Reading a sigma factor binder, one step at a time

The target is a sigma-70 family RNA polymerase sigma factor from Enterobacterales, possibly a single domain of it.
Target sequence: MVQQTDSLPCLMKAWKLHEHELYCWLLRQTRNQADTDDLIQEIFLRAVRQQRKFCAIVNTRAWLFEVARHLVIDKNRRRRAYQPLHEGICIPDNVTETVDSLAECLPRILNKMTEADRNILILCDLEGMKQADFADRKGLTLAATKSRLLRARARLHQKLSTECLVRLDESGRVCCFTPR
Starting design, a 64-residue minibinder: DGEITWLAFRVLYRSRAVGMSPRETRRAINGAVLAFQAGKAEEIEEILADATPENLRKLEELPQ

Folding the sequences together gives this model.
């Protein structure tokens, strides 16, 4: 909804943003949809019990995952008789949702970069312009172009590692995206 | 790991640009990510340099 008024709780905004990632992580831990549904509901209820204090939480994603980890530990303590932690499969494999999440955060990250970094990344990495052609257009040597792209990528990778990561399942496949 | 994230987006972008289905795109992304983790970065870059639909489908065939 509807996040443009004071009538919406900070909780619902954070929940909408993080619920899918939280669900994916819980399903990998429990390997059981019913258990995952129970845990996601318990996390929601604990967040509701924070009431207005939830709006004072600096990193709501970290808070939600900390609650989730505690609940998984408690459930595993009760389930020591079977193999805990299996390599899981991320069941909600929604390609459209994954793409929409990445499409939302990547433009924001690119906008935080200098125009020069953004241009070489978009033209060379996304649109496939040959570096020699980029060099010719910009009046640079090819060596300078290669060095500039290498540095632009390093700066982008650092920003992505803190602000917008893909999540991998235990088989190394993309499971979901984590916007911040 | 921002390098893997950027790779996933590059494959997504190029796959959409050439009209690959969502299922094909997902397979290409996973293929590239798995191959990258297996040390095949140069092979991935060669494919992205000439990103026809035929070449993008090769991402899922790279050694993993």
């Amino acid at each position: 909804m509807v996040q443009q008024t004071d009538s919406l709780p900070c909780l619902m905004k954070a929940w909408k943003l993080h619920e899918h990632e939280l669900y994916c992580w819980l399903l990998r831990q429990t390997r059981n949809q019913a258990d995952t549904d129970d845990l996601i509901q318990e996390i929601f209820l604990r967040a509701v019990r924070q009431q207005r204090k939830f709006c004072a939480i600096v990193n709501t994603r970290a808070w939600l995952f900390e609650v989730a980890r505690h609940l998984v530990i408690d459930k595993n303590r009760r389930r020591r008789a079977y193999q805990p932690l299996h390599e899981g499969i991320c069941i909600p494999d929604n390609v459209t949702e994954t793409v929409d999440s990445l499409a939302e955060c990547l433009p924001r990250i690119l906008n935080k970069m200098t125009e020069a970094d953004r241009n070489i990344l978009i033209l060379c990495d996304l649109e496939g312009m040959k570096q020699a052609d980029f060099a010719d257009r910009k009046g640079l040597t090819l060596a300078a172009t290669k060095s500039r792209l290498l540095r632009a990528r390093a700066r982008l990778h650092q920003k992505l590692s803190t602000e917008c990561l893909v999540r991998l399942d235990e088989s190394g496949r993309v499971c979901c995206f984590t916007p911040r | 790991d921002g390098e893997i994230t950027w790779l996933a987006f590059r494959v997504l972008y190029r796959s959409r640009a050439v009209g690959m289905s969502p299922r094909e795109t997902r397979r290409a992304i996973n293929g590239a990510v798995l191959a990258f983790q297996a040390g095949k970065a140069e092979e991935i870059e060669e494919i992205l340099a000439d990103a026809t639909p035929e070449n993008l489908r090769k991402l899922e065939e790279l050694p993993q």
Every structure and every verdict on binding below is computed; none of it has been measured.

Take the starting design as the parent, and combine Arg14 to Trp on the binder's first helix with Gln37 to Tyr on its second. Arg14 only grazes the target's Leu126, Glu127 and Gly128, while the side chain of Gln37 hydrogen-bonds to the backbone of the target's Gly172. Does the pair help? It is predicted to be damaging, so the parent stays. Trp14 does gain a hydrogen bond to the backbone of Leu126 and lies against Glu127, but Tyr37 now rests on Leu168 without the old bond to Gly172. That lost polar contact may matter, though the whole pose shifts and blurs the cause.

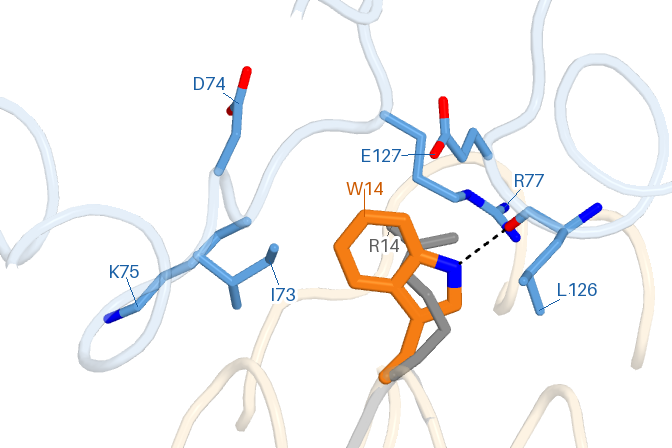
Arg14 to Trp, with the old side chain in gray, the new one in orange and target residues in blue, including Leu126 and Glu127. In every panel, a dashed line is a polar contact in that particular model; the description keeps to bonds found in a majority of the models.

Next, from the same parent, come Tyr13 to Phe on the first helix and Leu34 to Phe on the second. Tyr13 packs against the target's Leu126 and Glu127; Leu34 sits on Gly172 and Arg173. What should we expect? By the score, the double mutant is far inferior, and neither mutation is kept. Phe13 leaves Glu127 for the target's greasy Phe44, Leu45 and Val48, while Phe34 makes only slight contact with Ser171 and Gly172. Phenylalanine lacks tyrosine's hydroxyl, which may explain the drift from Glu127, but the pose moves here too.

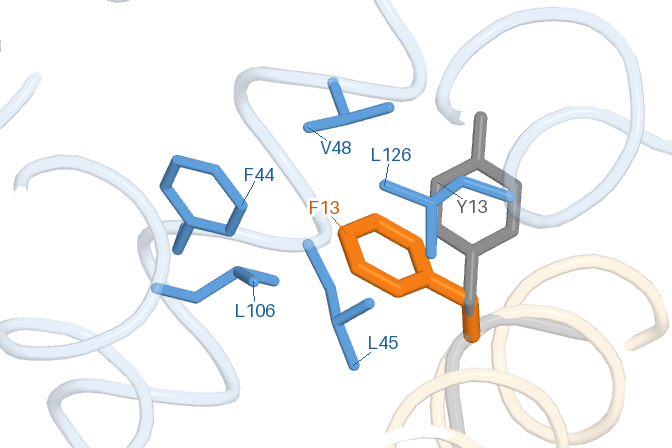
Tyr13 to Phe beside the target's Phe44, Leu45, Val48, Leu106 and Leu126.

Now consider Phe9 to Met together with Arg26 to Gln. Phe9, on the first helix, packs on the target's Leu102, Leu106 and Leu126; Arg26, on the second, forms a salt bridge with Asp93 and also touches Val95. Is this an exchange worth making? The prediction says yes: the pair is expected to help, and both mutations pass into the new parent. Met9 touches Leu102, Cys105, Leu106 and Leu160, whereas Gln26 only skims Thr98 and Val99. Flexible methionine may suit this greasy patch well enough to outweigh the lost salt bridge, but the two effects are not separated.

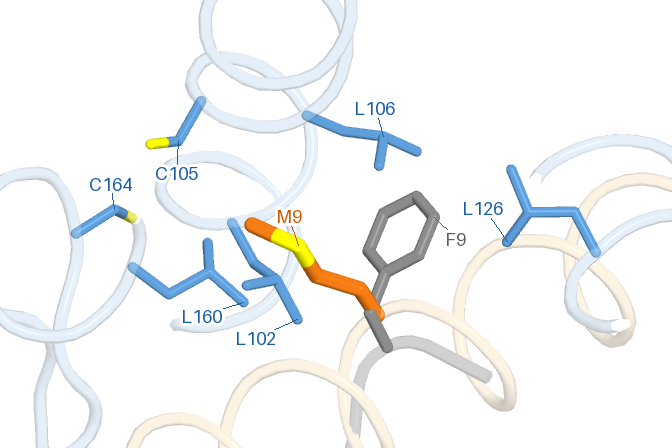
Phe9 to Met among the target's Leu102, Cys105, Leu106, Leu126, Leu160 and Cys164.

What if position 9 returns to phenylalanine, Met9 to Phe, while Arg16 to Lys is made further along the same helix? In the parent, Met9 has the contacts just described and Arg16 forms a salt bridge with the target's Asp100. The combination is expected to hurt, and the parent is unchanged. Phe9 touches the same four residues as Met9, so its contacts explain little. Lys16 keeps its positive charge but finds no steady partner, and losing the salt bridge is a likely contributor.

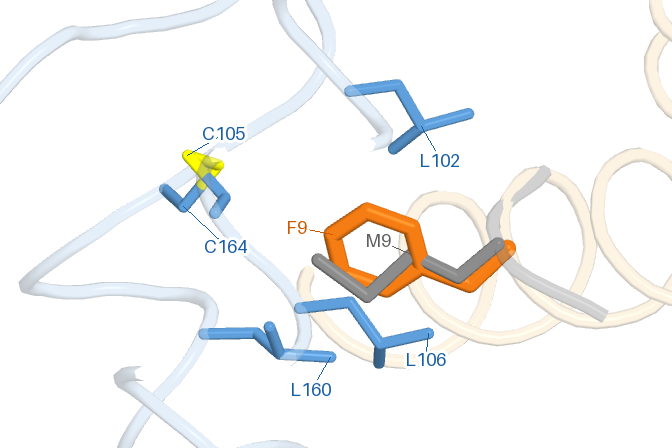
Met9 to Phe beside the target's Leu102, Cys105, Leu106, Leu160 and Cys164.

The fifth step joins Leu12 to Gly, on the first helix, with Pro22 to Arg, at the start of the second. Leu12 packs on the target's Val99, Leu102 and Ala103; Pro22 merely brushes Val99. Can removing a greasy side chain be part of a good trade? Here the pair is predicted to be advantageous, and both mutations join the parent. Gly12 barely meets Leu102, but Arg22 packs on Val99 and forms a salt bridge with Asp100, a natural match of opposite charges. Thr5 and Ala8 also reach the target's Phe177, and Met9 now rests on Leu160, Cys164 and Phe177. How much the glycine contributes remains unknown.

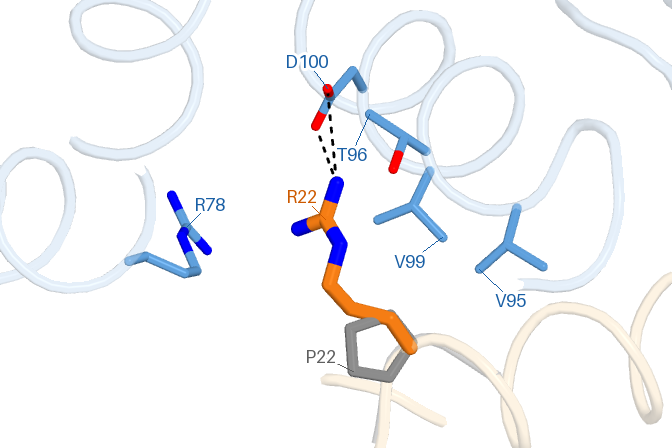
Pro22 to Arg near the target's Arg78, Val95, Thr96, Val99 and Asp100.

Try Ala17 to Lys near the end of the first helix and Ile29 to Met in the second. Ala17 has no steady target contact, while Ile29 packs on the target's Val174. Does a new charge pay here? The pair is tolerated, with a score about level with the parent's, so the parent is retained. Lys17 forms a salt bridge with Glu127, and Met29 swaps Val174 for Thr98 and Phe177. The contacts do not show why the added salt bridge brings no net gain.

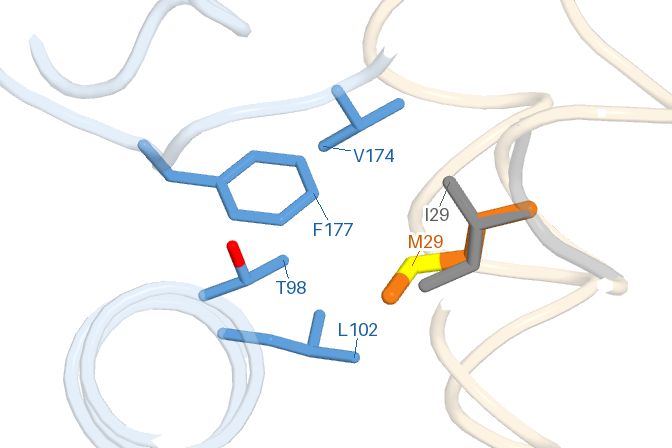
Ile29 to Met near the target's Thr98, Leu102, Val174 and Phe177.

How would a charge fare at position 9? Met9 to Lys is paired with Gly2 to Pro at the start of the first helix. Met9 packs on the target's Leu160, Cys164 and Phe177; Gly2 lightly meets His157, Leu160 and Ser161. The result is predicted to be severely damaging, and the parent stands. Lys9 hydrogen-bonds to the backbone of Leu102 and Glu104, and Pro2 packs on His157. Even so, placing a charged side chain in such a greasy region is probably costly.

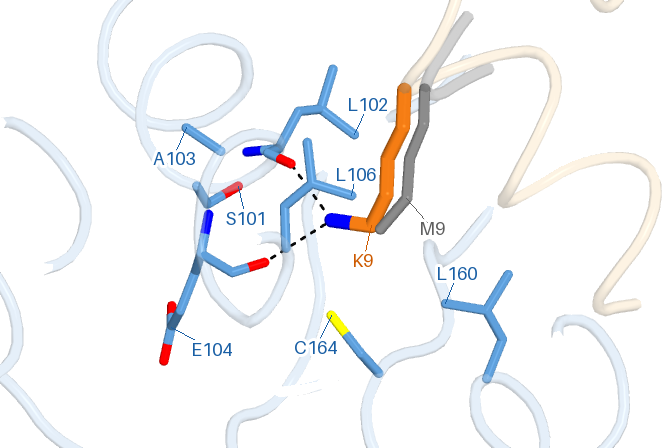
Met9 to Lys beside the target's Ser101, Leu102, Ala103, Glu104, Leu106, Leu160 and Cys164.

Both mutations now fall on the first helix: Glu3 to Lys and Ala8 to Ile. Glu3 lies against the target's His157, and small Ala8 touches Phe177. Is there room for more bulk? The double mutant is far inferior by the score and is not carried forward. Lys3 stays on His157, while Ile8 spreads over Leu102, Val166 and Val174. Nearby, Thr5 loses its hydrogen bond to the backbone of Val166. Crowding by the larger Ile8 is a plausible reason, though Lys3 cannot be cleared.

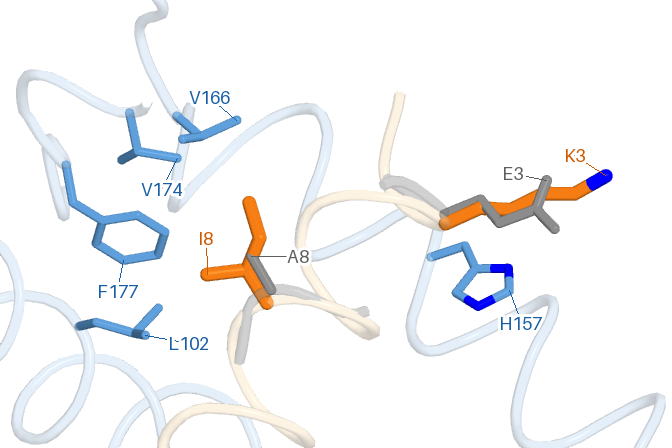
Ala8 to Ile and Glu3 to Lys, with the target's Leu102, His157, Val166, Val174 and Phe177.

Can extra hydrogen bonds improve the edges? Gly2 to Ser is combined with Leu34 to Tyr. Gly2 only brushes the target's His157, Leu160 and Ser161; Leu34 packs on Gly172. This pair is expected to hurt badly, leaving the parent in place. Yet Ser2 hydrogen-bonds to His157, and Tyr34 does so to the backbone of Ser171. Glu3 loses its contact with His157 and Met9 shifts toward Leu102, Cys105 and Leu106, but the contacts alone do not account for so large a drop.

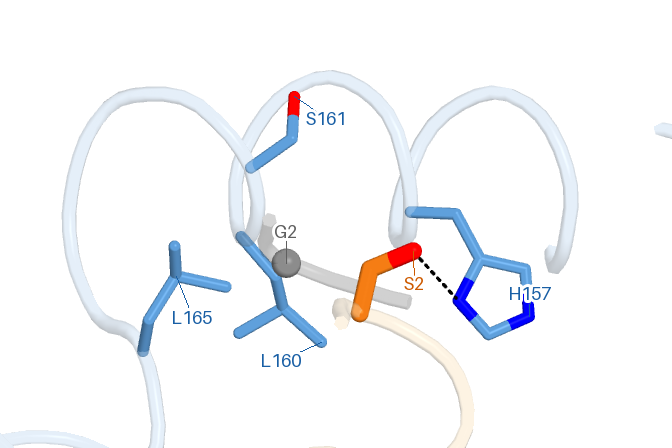
Gly2 to Ser near the target's His157, Leu160, Ser161 and Leu165.

Tyr13 to Phe returns, now alongside Gln26 to Glu. In this parent, Tyr13 packs on the target's Leu106, Leu126 and Glu127 and hydrogen-bonds to Glu127. Gln26 packs on Val95 and Thr98, with hydrogen bonds to Thr98 and to the backbone of Val174. Which way does the score move? Down: the pair is predicted to be damaging, and the parent remains. Phe13 turns to Leu45 and Val48 while keeping Leu106 and Leu126; Glu26 retains only Val95. Lost hydrogen bonds at both positions offer a likely reason, without showing which counts more.

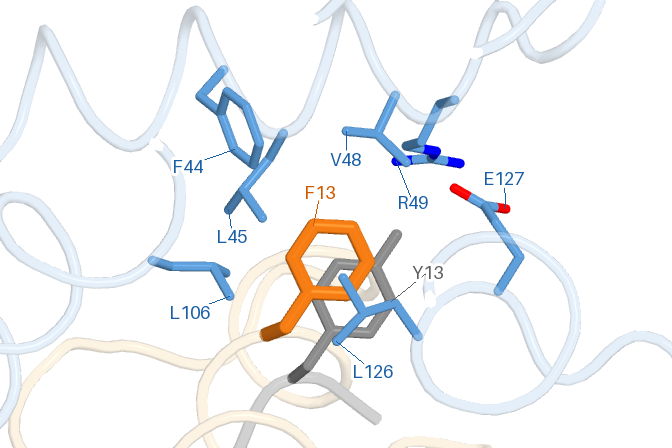
Tyr13 to Phe near the target's Phe44, Leu45, Val48, Arg49, Leu106, Leu126 and Glu127.

Does charge matter where contact is slight? Glu3 to Ala and Arg16 to Glu put this to the test. Glu3 packs on the target's His157, while Arg16 now only grazes Val99. Against the parent, the double mutant is predicted to be much worse, so neither mutation is adopted. Ala3 still touches His157 and Glu16 still grazes Val99. Reversing the charge near the target's acidic Asp100 may introduce repulsion, but the effect of Ala3 is not isolated.

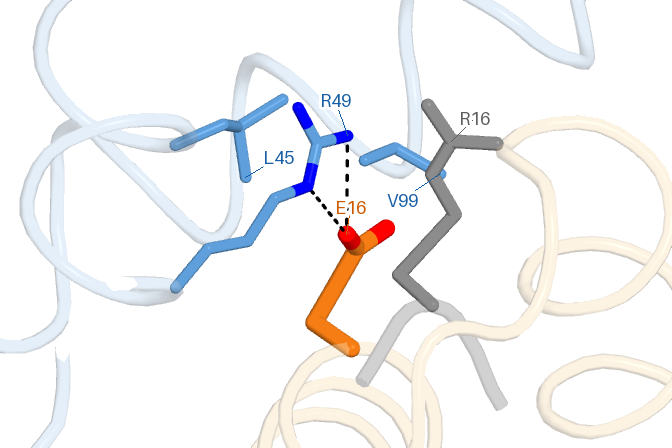
Arg16 to Glu near the target's Leu45, Arg49 and Val99.

Consider Met9 to Phe once more, this time with Gln26 to Met. Met9 rests on the target's Leu160, Cys164 and Phe177; Gln26 has the packing and hydrogen bonds described above. Would two greasy replacements strengthen the interface? They are expected to weaken it greatly, and the parent is kept. Phe9 actually adds Leu102 and Leu106 to its contacts, and Met26 packs on Val95, Thr98 and Val174. Methionine cannot replace the hydrogen bonds of glutamine's amide, which may be part of the cost.

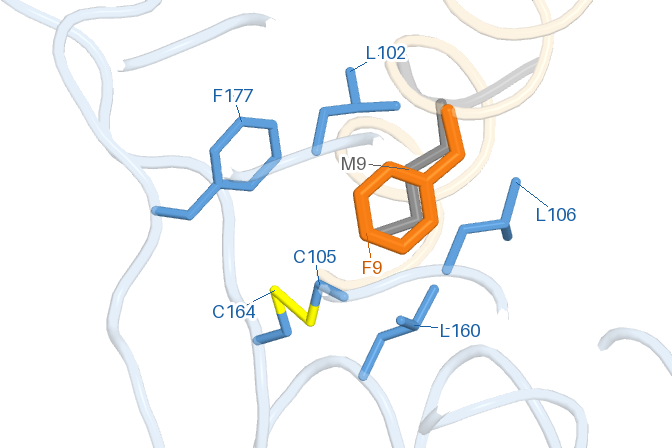
Met9 to Phe beside the target's Leu102, Cys105, Leu106, Leu160, Cys164 and Phe177.

Arg10 to Lys on the first helix is now joined by Val33 to Trp on the second. Arg10 packs on the target's Asp125 and Leu126 and hydrogen-bonds to the backbone of Asp125, despite the like charge of Arg153 nearby. Val33 packs on Leu168 and Val174. Is a larger greasy surface enough? The pair scores as inferior, and the parent holds. Trp33 adds Val166, but Lys10 loses the hydrogen bond to Asp125, Thr5 loses its own to Val166, and Leu34 leaves Gly172. The bulky tryptophan may be displacing its neighbors.

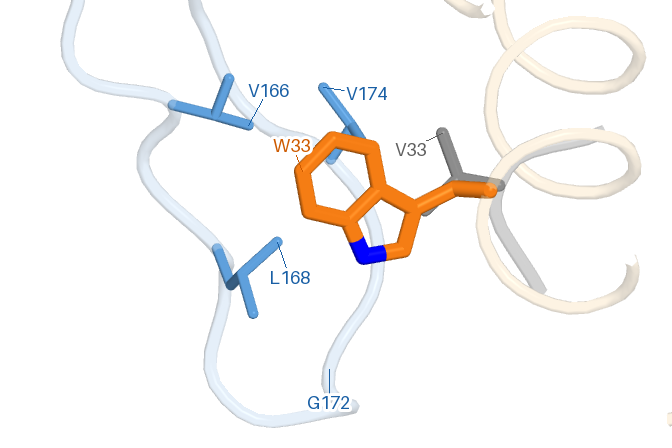
Val33 to Trp near the target's Val166, Leu168, Gly172 and Val174.

What happens when Met9 to Phe meets Arg14 to Glu? Met9 packs on the target's Leu160, Cys164 and Phe177, and the Arg14 side chain hydrogen-bonds to the backbone of Leu126. The prediction is strongly unfavorable, and the parent survives. The model does not settle on a trustworthy placement, so there are no new contacts to interpret. Glu14 would bring negative charge near the target's Asp125 and Glu127, a possible source of repulsion, but that remains a guess.

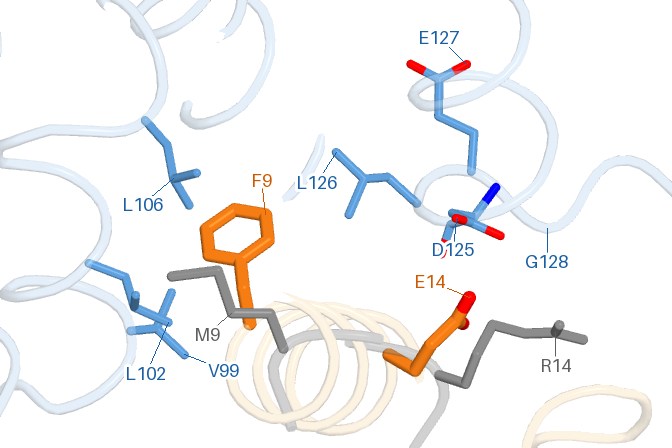
Met9 to Phe and Arg14 to Glu, with the target's Val99, Leu102, Leu106, Asp125, Leu126, Glu127 and Gly128.

Ala8 to Ile reappears, with Arg23 to Lys as its new partner. Ala8 touches the target's Phe177; Arg23, on the second helix, only brushes Val95. Does the change of partner rescue the isoleucine? No, the pair is predicted to be far worse than the parent and is dropped. Ile8 packs on Val166, Val174 and Phe177, while Lys23 has no steady contact. Thr5 again loses its hydrogen bond to the backbone of Val166, which fits the idea that extra bulk at position 8 disturbs its surroundings.

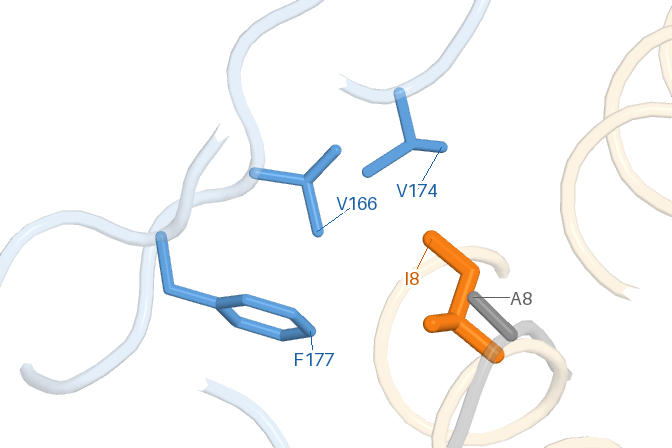
Ala8 to Ile beside the target's Val166, Val174 and Phe177.

Turn to Thr5 to Glu on the first helix, with Ala28 to Ile on the second. Thr5 packs on the target's Leu160, Leu165, Val166 and Phe177 and hydrogen-bonds to the backbone of Val166. Ala28 has no steady target contact. Can glutamate stand in for threonine? By prediction the pair is heavily damaging, so the parent is untouched. Glu5 keeps the hydrogen bond but loses Phe177, and Ile28 still meets nothing steadily. A negative charge among mostly greasy residues is a probable cost.

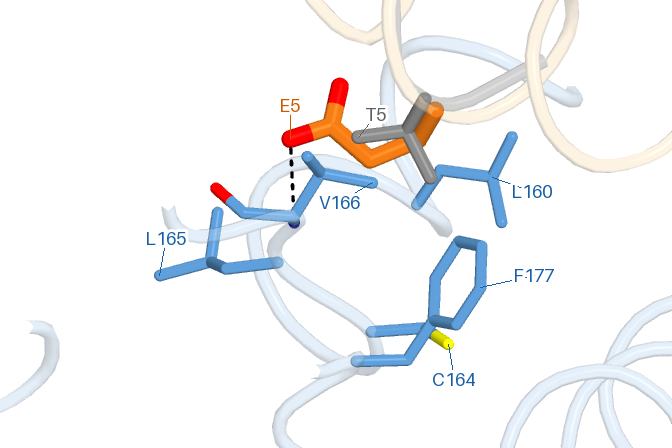
Thr5 to Glu beside the target's Leu160, Cys164, Leu165, Val166 and Phe177.

Would a shorter acid do better? Thr5 to Asp is made with Leu34 to Tyr. Thr5 has the contacts just listed, and Leu34 packs on the target's Gly172. The score falls far below the parent's, and neither mutation is retained. Asp5 touches only Leu160 and Val166 and loses the hydrogen bond to the latter's backbone; Tyr34 hydrogen-bonds to the backbone of Ser171. The unfavorable setting for a charge at position 5 again seems a likely reason, although Tyr34 may share the blame.

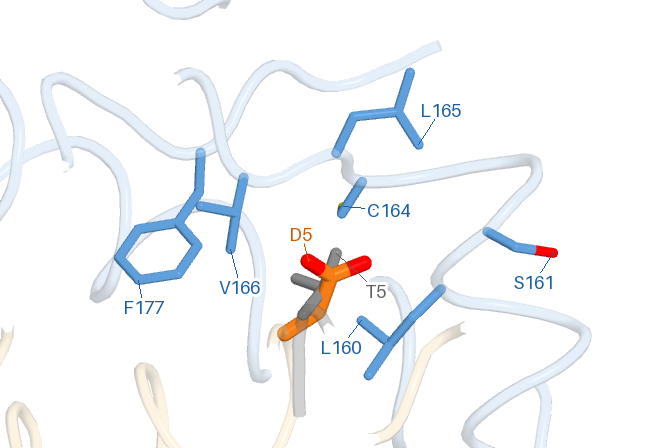
Thr5 to Asp beside the target's Leu160, Ser161, Cys164, Leu165, Val166 and Phe177.

The overall best is therefore the parent set at the fifth step, carrying Phe9 to Met, Arg26 to Gln, Leu12 to Gly and Pro22 to Arg. It is predicted to be far better than the starting design.
Final design: DGEITWLAMRVGYRSRAVGMSRRETQRAINGAVLAFQAGKAEEIEEILADATPENLRKLEELPQ

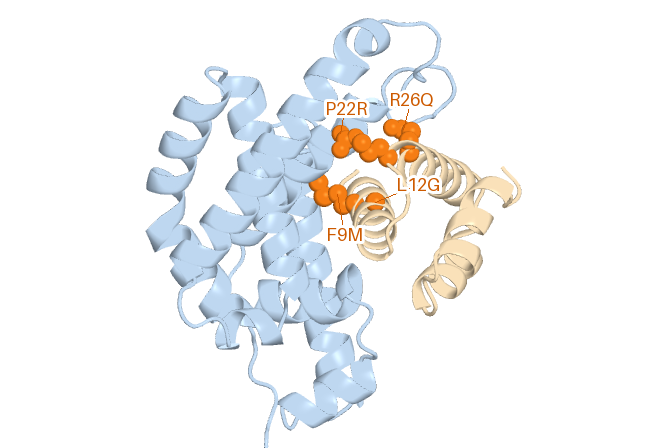
The whole final complex, with the target in pale blue, the binder in pale orange and the side chains that differ from the start as orange spheres.

What does this target want from a binder? The predictions favor a first helix that offers a small, uncharged threonine at position 5, a small alanine at 8 and a flexible, greasy methionine at 9, facing Leu160, Cys164, Val166 and Phe177. Beside them, Trp6, never varied here, packs broadly and hydrogen-bonds to Asp125. Arg10 and Tyr13 add polar contacts around Asp125 and Glu127, and the replacements tried at each scored worse. On the second helix, Arg22 suits acidic Asp100, Gln26 suits Thr98 and the backbone of Val174, and Val33 and Leu34 give modest greasy contact near Leu168 and Gly172.

The predictions advise against charge at positions 5 and 9, added bulk at 8, and acidic side chains at 14 and 16, close to the target's own acids. They also caution that a new hydrogen bond or a wider greasy contact does not ensure a better score. Because mutations always came in pairs, each of these lessons is a lean, not a proof.